# Side-chain swaps in a minibinder against a phosphatase-like domain

The target was the beta-lactamase hydrolase-like protein phosphatase-like domain-containing protein from Alphaproteobacteria.

Target sequence: MTDFRRVTDDLSVSPQIRVEDVEEAARQGFRTIINNRPDGETPDQPPSREIEAAAQAAGLAYFHIPVTGGPTPQQVETTGKVLADAARPVLAFCRSGTRSIVTWSLCQAASGARPRDELVELGRQAGYDLSGVLGG

Starting minibinder: SRRERRRRLRALFARARQDDDFWEDYEDFQEILRYYRQGGDPGNPKFRKRMREFFAENPLFYELFLLLID

Here is the predicted structure of the unmutated complex.
């Protein structure tokens, strides 16, 4: 059973997905997968290349933008460019979804697309606290 | 007050962020907070044990938890 956590109409985040979850993402209408997890964090973690192969087979775009710790400004910029051009809706994942939603929220804040209080509330509704990373 | 609460939140987060393990602990904290807010079963023995162990090791995250669930 998948745990895709809706943030907006265009973005959902998830803990680590399995290779078989890619077909479910396609059935649910996702068009793009972003993997924010570095390979090799745990021994049982599917490698990015296997999830990418499943995404290609299902007709989904795939981007591996690994984040260790908090996202760097360069990672925020890269993610923003991918999101601007990506086929929507997008599914982003890492170990818990936290790095994915934090990175997305920083992209939103940097572009001015959504105010801080809205981003905090969207995070809360998806099950994440963004109040600290977005400055209270 | 609402302003004092926001000040406390920022101060606690800034202190917690100084730890080298902050981002790993923050991810674990988010899972605990999500389970709690979604009405998870507090009688679940694995969840109770995980909460107790995590907050014993991470007292600043316990203070954050109390502020966020208030």
């Amino acid at each position: 059973m998948t745990d895709f956590r809706r943030v907006t109409d265009d973005l959902s985040v998830s803990p680590q997905i399995r290779v078989e979850d890619v077909e479910e993402a396609a059935r649910q209408g996702f068009r793009t997968i972003i993997n924010n997890r570095p390979d090799g964090e745990t021994p049982d973690q599917p490698p990015s290349r296997e999830i990418e192969a499943a995404a290609q087979a299902a007709g989904l775009a795939y981007f591996h933008i690994p984040v260790t710790g908090g996202p760097t400004p360069q990672q925020v910029e890269t993610t923003g460019k991918v999101l601007a051009d990506a086929a929507r809706p997008v599914l982003a994942f890492c170990r818990s979804g936290t790095r994915s939603i934090v990175t997305w929220s920083l992209c939103q804040a940097a572009s001015g697309a959504r105010p801080r209080d809205e981003l905090v509330e969207l995070g809360r509704q998806a099950g994440y606290d963004l109040s600290g990373v977005l400055g209270g | 007050s609402r302003r004092e609460r926001r000040r406390r939140l920022r101060a606690l987060f800034a202190r917690a962020r100084q730890d080298d393990d902050f981002w790993e602990d923050y991810e674990d904290f988010q899972e605990i907070l999500r389970y709690y807010r979604q009405g998870g079963d507090p009688g679940n023995p694995k969840f109770r044990k995980r909460m107790r162990e995590f907050f014993a090791e991470n007292p600043l995250f316990y203070e954050l938890f109390l502020l966020l669930i208030d």

Every structure and binding outcome described here was predicted by computation, not measured.

## 1. Leu9Met + Asp28Ser + Gln30Glu

Leu9Met + Asp28Ser + Gln30Glu ranked far lower than the starting design, which remained the baseline. The variant could not be placed reliably. In the binder's helix 2, Asp28 had formed a salt bridge with target Arg95, and Gln30 had hydrogen-bonded to the backbone of target Asp129; Leu9, in helix 1, was peripheral. Losing the bridge or setting an acid beside Asp129 could each have contributed.

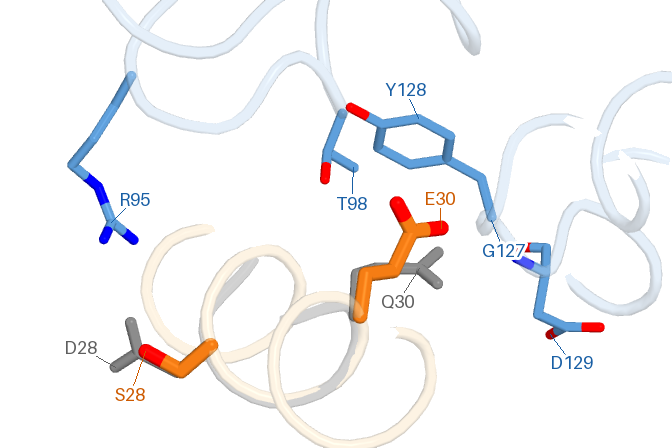
Gln30Glu and Asp28Ser overlaid on the baseline pose near target Arg95 and Asp129, with old side chains gray, new ones orange and target residues blue. In every panel, a dashed line is a polar contact in that particular model; the description keeps to bonds found in a majority of the models.

## 2. Gln38Arg

Gln38Arg left the ranking essentially unchanged and was not kept. In helix 2, the glutamine had lacked a steady partner, whereas arginine hydrogen-bonded to the backbone of target Gln125. The longer reach apparently added little here.

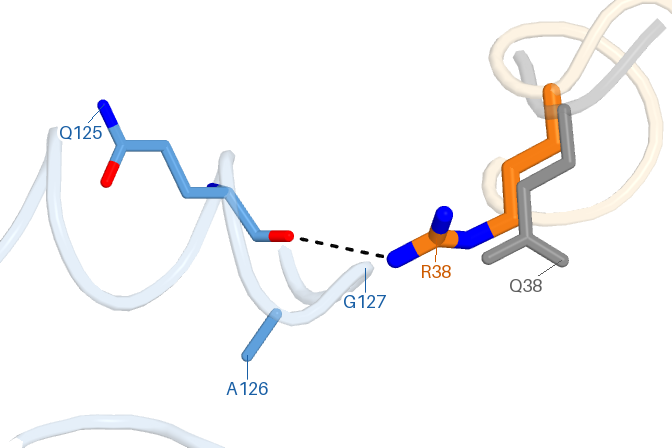
Gln38Arg beside target Gln125, Ala126 and Gly127.

## 3. Arg34Thr

Arg34Thr ranked far higher and became the baseline. This helix 2 arginine had bridged to target Asp3 but also lay against the similarly charged target Arg5. The compact threonine rested on target Gly127 and Tyr128, and binder Arg17 gained a hydrogen bond to the backbone of target Gly132. Relief of repulsion or crowding plausibly outweighed the lost bridge.

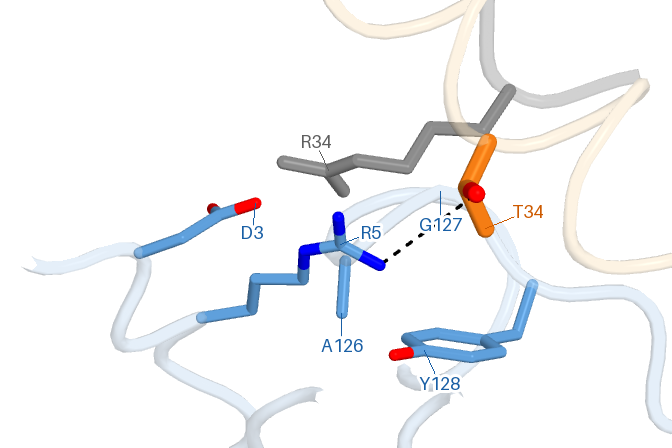
Arg34Thr among target Asp3, Arg5, Gly127 and Tyr128.

## 4. Leu33Phe + Thr34Gln + Arg37Ile

The helix 2 swaps Leu33Phe + Thr34Gln + Arg37Ile were computed to be strongly unfavorable. Phe33 still met target Asp129, while Gln34 hydrogen-bonded to target Arg5 but left target Tyr128. Isoleucine could not replace Arg37's hydrogen bond to the Tyr128 backbone. A looser hold on this target loop may explain the drop.

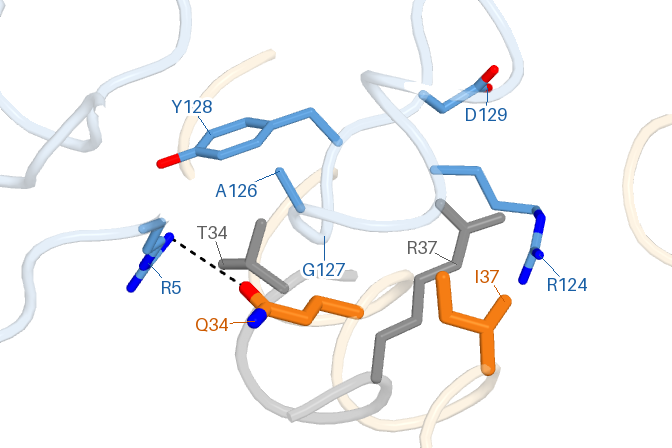
Thr34Gln and Arg37Ile near target Arg5, Gly127 and Tyr128.

## 5. Arg6Gln + Tyr26Asp + Asp28Ser

With Arg6Gln + Tyr26Asp + Asp28Ser, the design ranked far lower, and no dependable complex emerged. The swaps removed the charges that had paired Arg6 with target Asp117 and Asp28 with target Arg95. They also replaced a ring lying on target Val133 with a short acid, which nearby target Asp129 might have repelled.

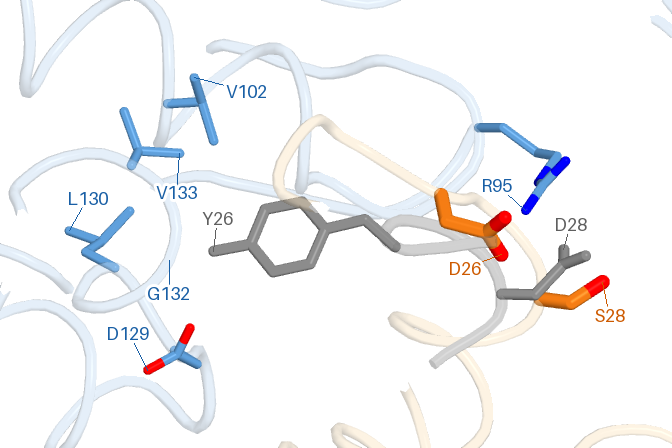
Tyr26Asp and Asp28Ser overlaid on the baseline pose near target Arg95, Asp129 and Val133.

## 6. Phe13Trp + Glu27Ile + Leu33Ile

Phe13Trp + Glu27Ile + Leu33Ile was computed to be highly unfavorable, leaving the binding mode uncertain. Glu27, in helix 2, had bridged target Arg95 and Arg99 and hydrogen-bonded to target Ser96, none of which isoleucine can do. The other swaps reshaped two side chains resting on target Asp129, so the cause was not isolated.

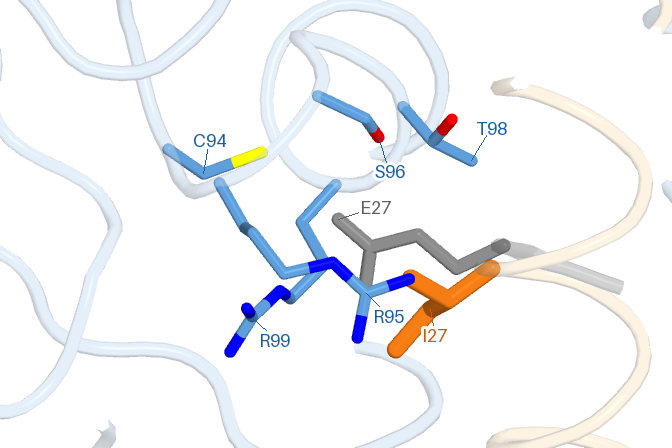
Glu27Ile overlaid on the baseline pose beside target Arg95, Ser96 and Arg99.

## 7. Tyr26His + Glu27Ala + Gln38Leu

Tyr26His + Glu27Ala + Gln38Leu ranked far lower and gave no trustworthy placement. Binder Glu27 again lost its carboxylate, consistent with a need for an acid facing target Arg95 and Arg99. The smaller ring at position 26, or a hydrophobic leucine beside target Arg5, may also have mattered.

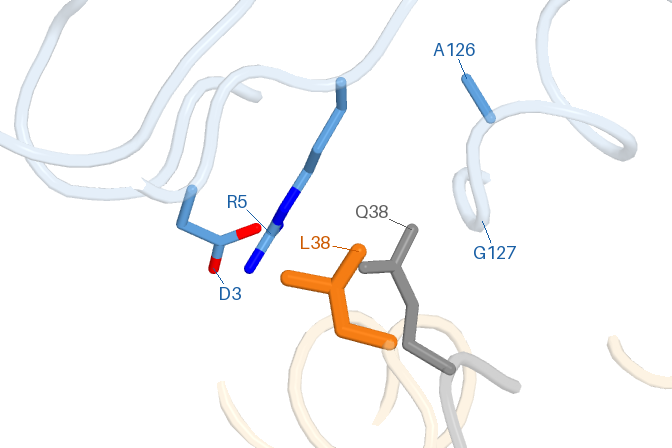
Gln38Leu overlaid on the baseline pose near target Asp3 and Arg5.

## 8. Leu68Val

Leu68Val ranked lower than the baseline. From helix 4, leucine had reached target Asp129, which the shorter valine only grazed. Binder Phe13 also lost contact with target Asp129 and Ser131, and new packing elsewhere against target Thr98 and Val133 apparently did not compensate.

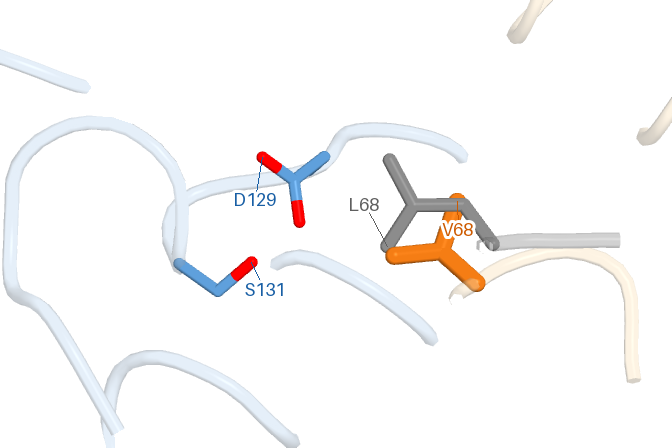
Leu68Val beside target Asp129 and Ser131.

## 9. Phe13Tyr + Tyr26Phe + Glu57Lys

Phe13Tyr + Tyr26Phe + Glu57Lys was computed to be roughly neutral and was set aside. In helix 1, Tyr13 gained a hydrogen bond to target Asp129, while Phe26 gave up its predecessor's bonds to that residue and lay against target Thr98 and Val133. The two hydroxyl changes may have offset each other. Position 57, in helix 3, made no lasting contact in either form.

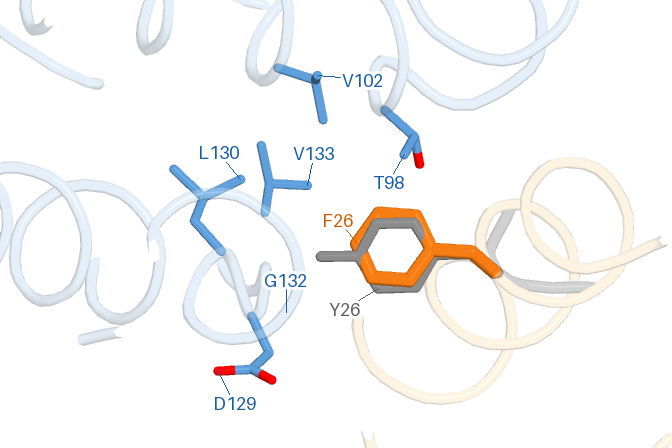
Tyr26Phe among target Thr98, Asp129 and Val133.

## 10. Gln30Leu

On its own, Gln30Leu ranked far lower, with no reliable bound arrangement. Glutamine had fitted against target Thr98, Tyr128 and Asp129 while hydrogen-bonding to the Asp129 backbone. Leucine has similar bulk but no amide, suggesting that this polar bond helped seat helix 2.

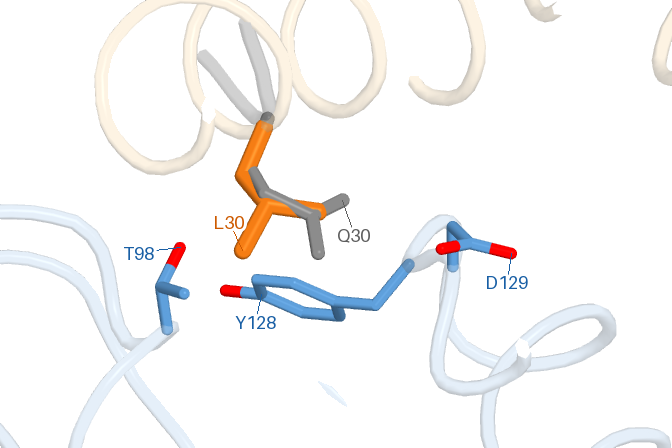
Gln30Leu overlaid on the baseline pose against target Thr98, Tyr128 and Asp129.

## 11. Arg17Glu + Leu33Glu + Gln38Arg

Together, Arg17Glu + Leu33Glu + Gln38Arg were computed to be strongly unfavorable, and the complex was poorly defined. Arg17 had bonded to the backbone of target Gly132, and Leu33 had leaned on target Asp129. Since Gln38Arg was tolerated in step 2, the new acids were the likelier cause, perhaps through repulsion from Asp129.

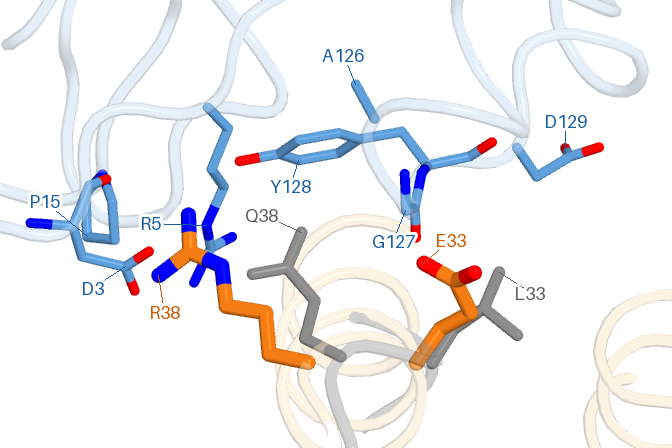
Gln38Arg and Leu33Glu overlaid on the baseline pose near target Asp3, Arg5 and Asp129.

## 12. Phe13Tyr + Tyr26Phe + Gln38Arg

Phe13Tyr + Tyr26Phe + Gln38Arg ranked higher, and all three swaps joined Arg34Thr in the baseline. The rings behaved as in step 9. Where Gln38 had simply touched target Arg5, arginine added a salt bridge to target Asp3 and a hydrogen bond to the backbone of target Ala126, despite Arg5's nearby charge.

Comparison with step 2 suggested that binder Arg38 could use Asp3 once Arg34 had vacated it. However, Gln38Arg was never tested alone on the Thr34 baseline, so the gain belonged to the combination.

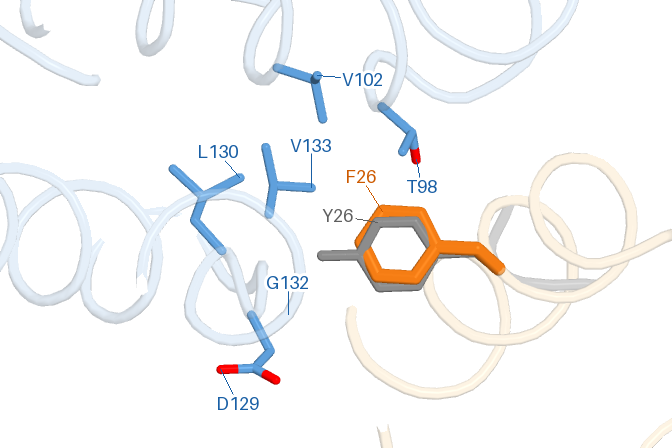
Tyr26Phe near target Thr98, Val102, Asp129 and Val133.

## 13. Leu9Tyr + Glu31Thr + Arg38Tyr

Leu9Tyr + Glu31Thr + Arg38Tyr ranked far lower than the new baseline. The binder shifted, with Tyr9 bonding to target Asp129 in place of binder Tyr13. Salt bridges from Glu31 to target Arg95 and from Arg38 to target Asp3 disappeared, and their loss probably outweighed the tyrosines' new hydrogen bonds.

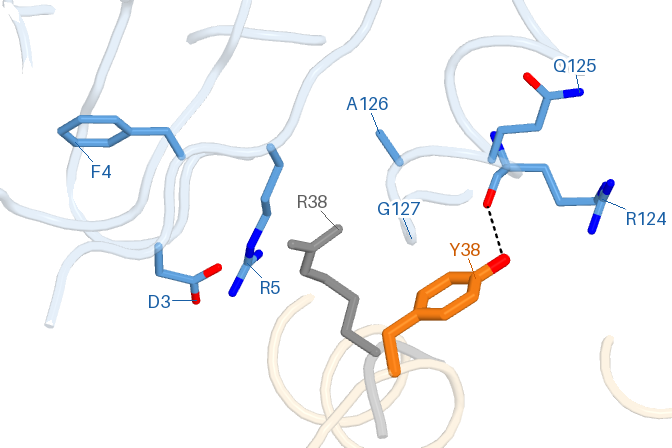
Arg38Tyr among target Asp3, Arg5, Arg124 and Gly127.

## 14. Asp28Glu + Gln30Asn + Glu31Pro

Asp28Glu + Gln30Asn + Glu31Pro was computed to be very unfavorable. Binder positions 28 and 31, and even the unchanged Glu27, all lost their bridges to target Arg95. The shorter Asn30 still touched target Thr98 but missed the target Asp129 backbone. Proline, lacking a backbone amide hydrogen, may also have disturbed helix 2.

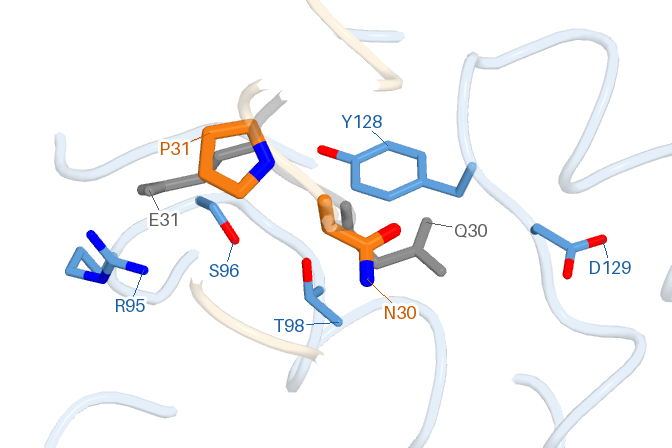
Gln30Asn and Glu31Pro near target Arg95, Ser96, Thr98 and Asp129.

## 15. Arg10Trp + Glu31Arg + Arg37Leu

The variant Arg10Trp + Glu31Arg + Arg37Leu ranked far lower and could not be positioned with confidence. Arg10 had only brushed target Gly135. More plausible causes were the reversal of charge at position 31, opposite target Arg95, and the loss of Arg37's bond to the backbone of target Tyr128.

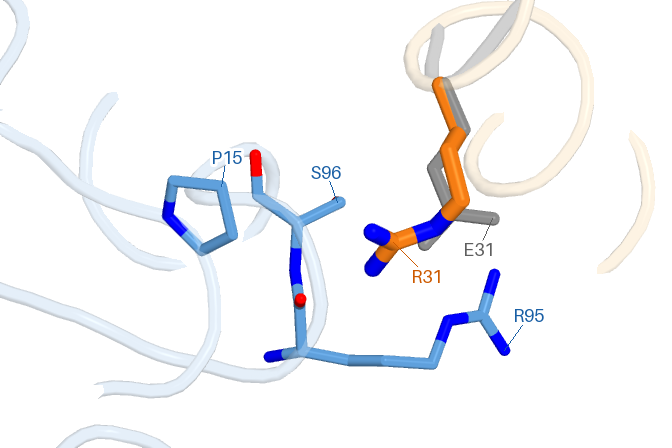
Glu31Arg overlaid on the baseline pose beside target Arg95 and Ser96.

## 16. Tyr13Leu

Tyr13Leu was computed to be strongly unfavorable. Tyrosine had covered target Asp129, Ser131 and Gly132 and hydrogen-bonded to Asp129, whereas leucine held no steady contact. Because phenylalanine had also packed here, the reach and flat face of a ring seemed more important than the hydroxyl.

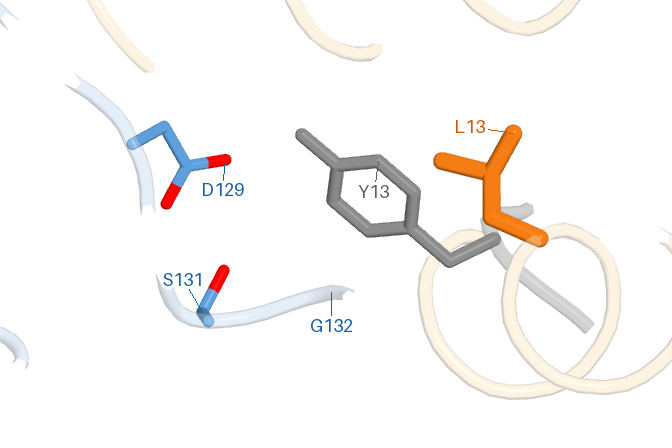
Tyr13Leu beside target Asp129, Ser131 and Gly132.

## The resulting design

The best design, from step 12, carried Phe13Tyr + Tyr26Phe + Arg34Thr + Gln38Arg. It ranked far higher than the start and had a confidently predicted interface.

Final sequence: SRRERRRRLRALYARARQDDDFWEDFEDFQEILTYYRRGGDPGNPKFRKRMREFFAENPLFYELFLLLID

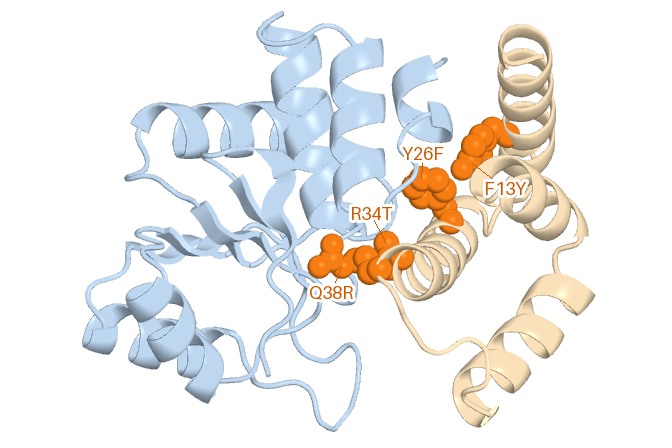
The final complex, with the target pale blue, the binder pale orange and the swapped side chains as orange spheres.

## What the target favored

The predictions favored an interface carried by the binder's helix 2, with acids at positions 27, 28 and 31 facing target Arg95, and with Gln30 and Arg37 bonding to the backbone of target Asp129 and Tyr128, respectively. Among these, only Gln30 was tested alone. Binder Trp23, never varied, and a ring at position 26 covered target Val133.

Single swaps supported an aromatic residue at binder position 13, threonine over arginine at 34, and leucine over valine at 68; arginine at 38 was favored only in combination. On the less direct evidence of grouped swaps, the predictions argued against acids near target Asp129, removing or reversing the charges facing target Arg95, and proline within helix 2.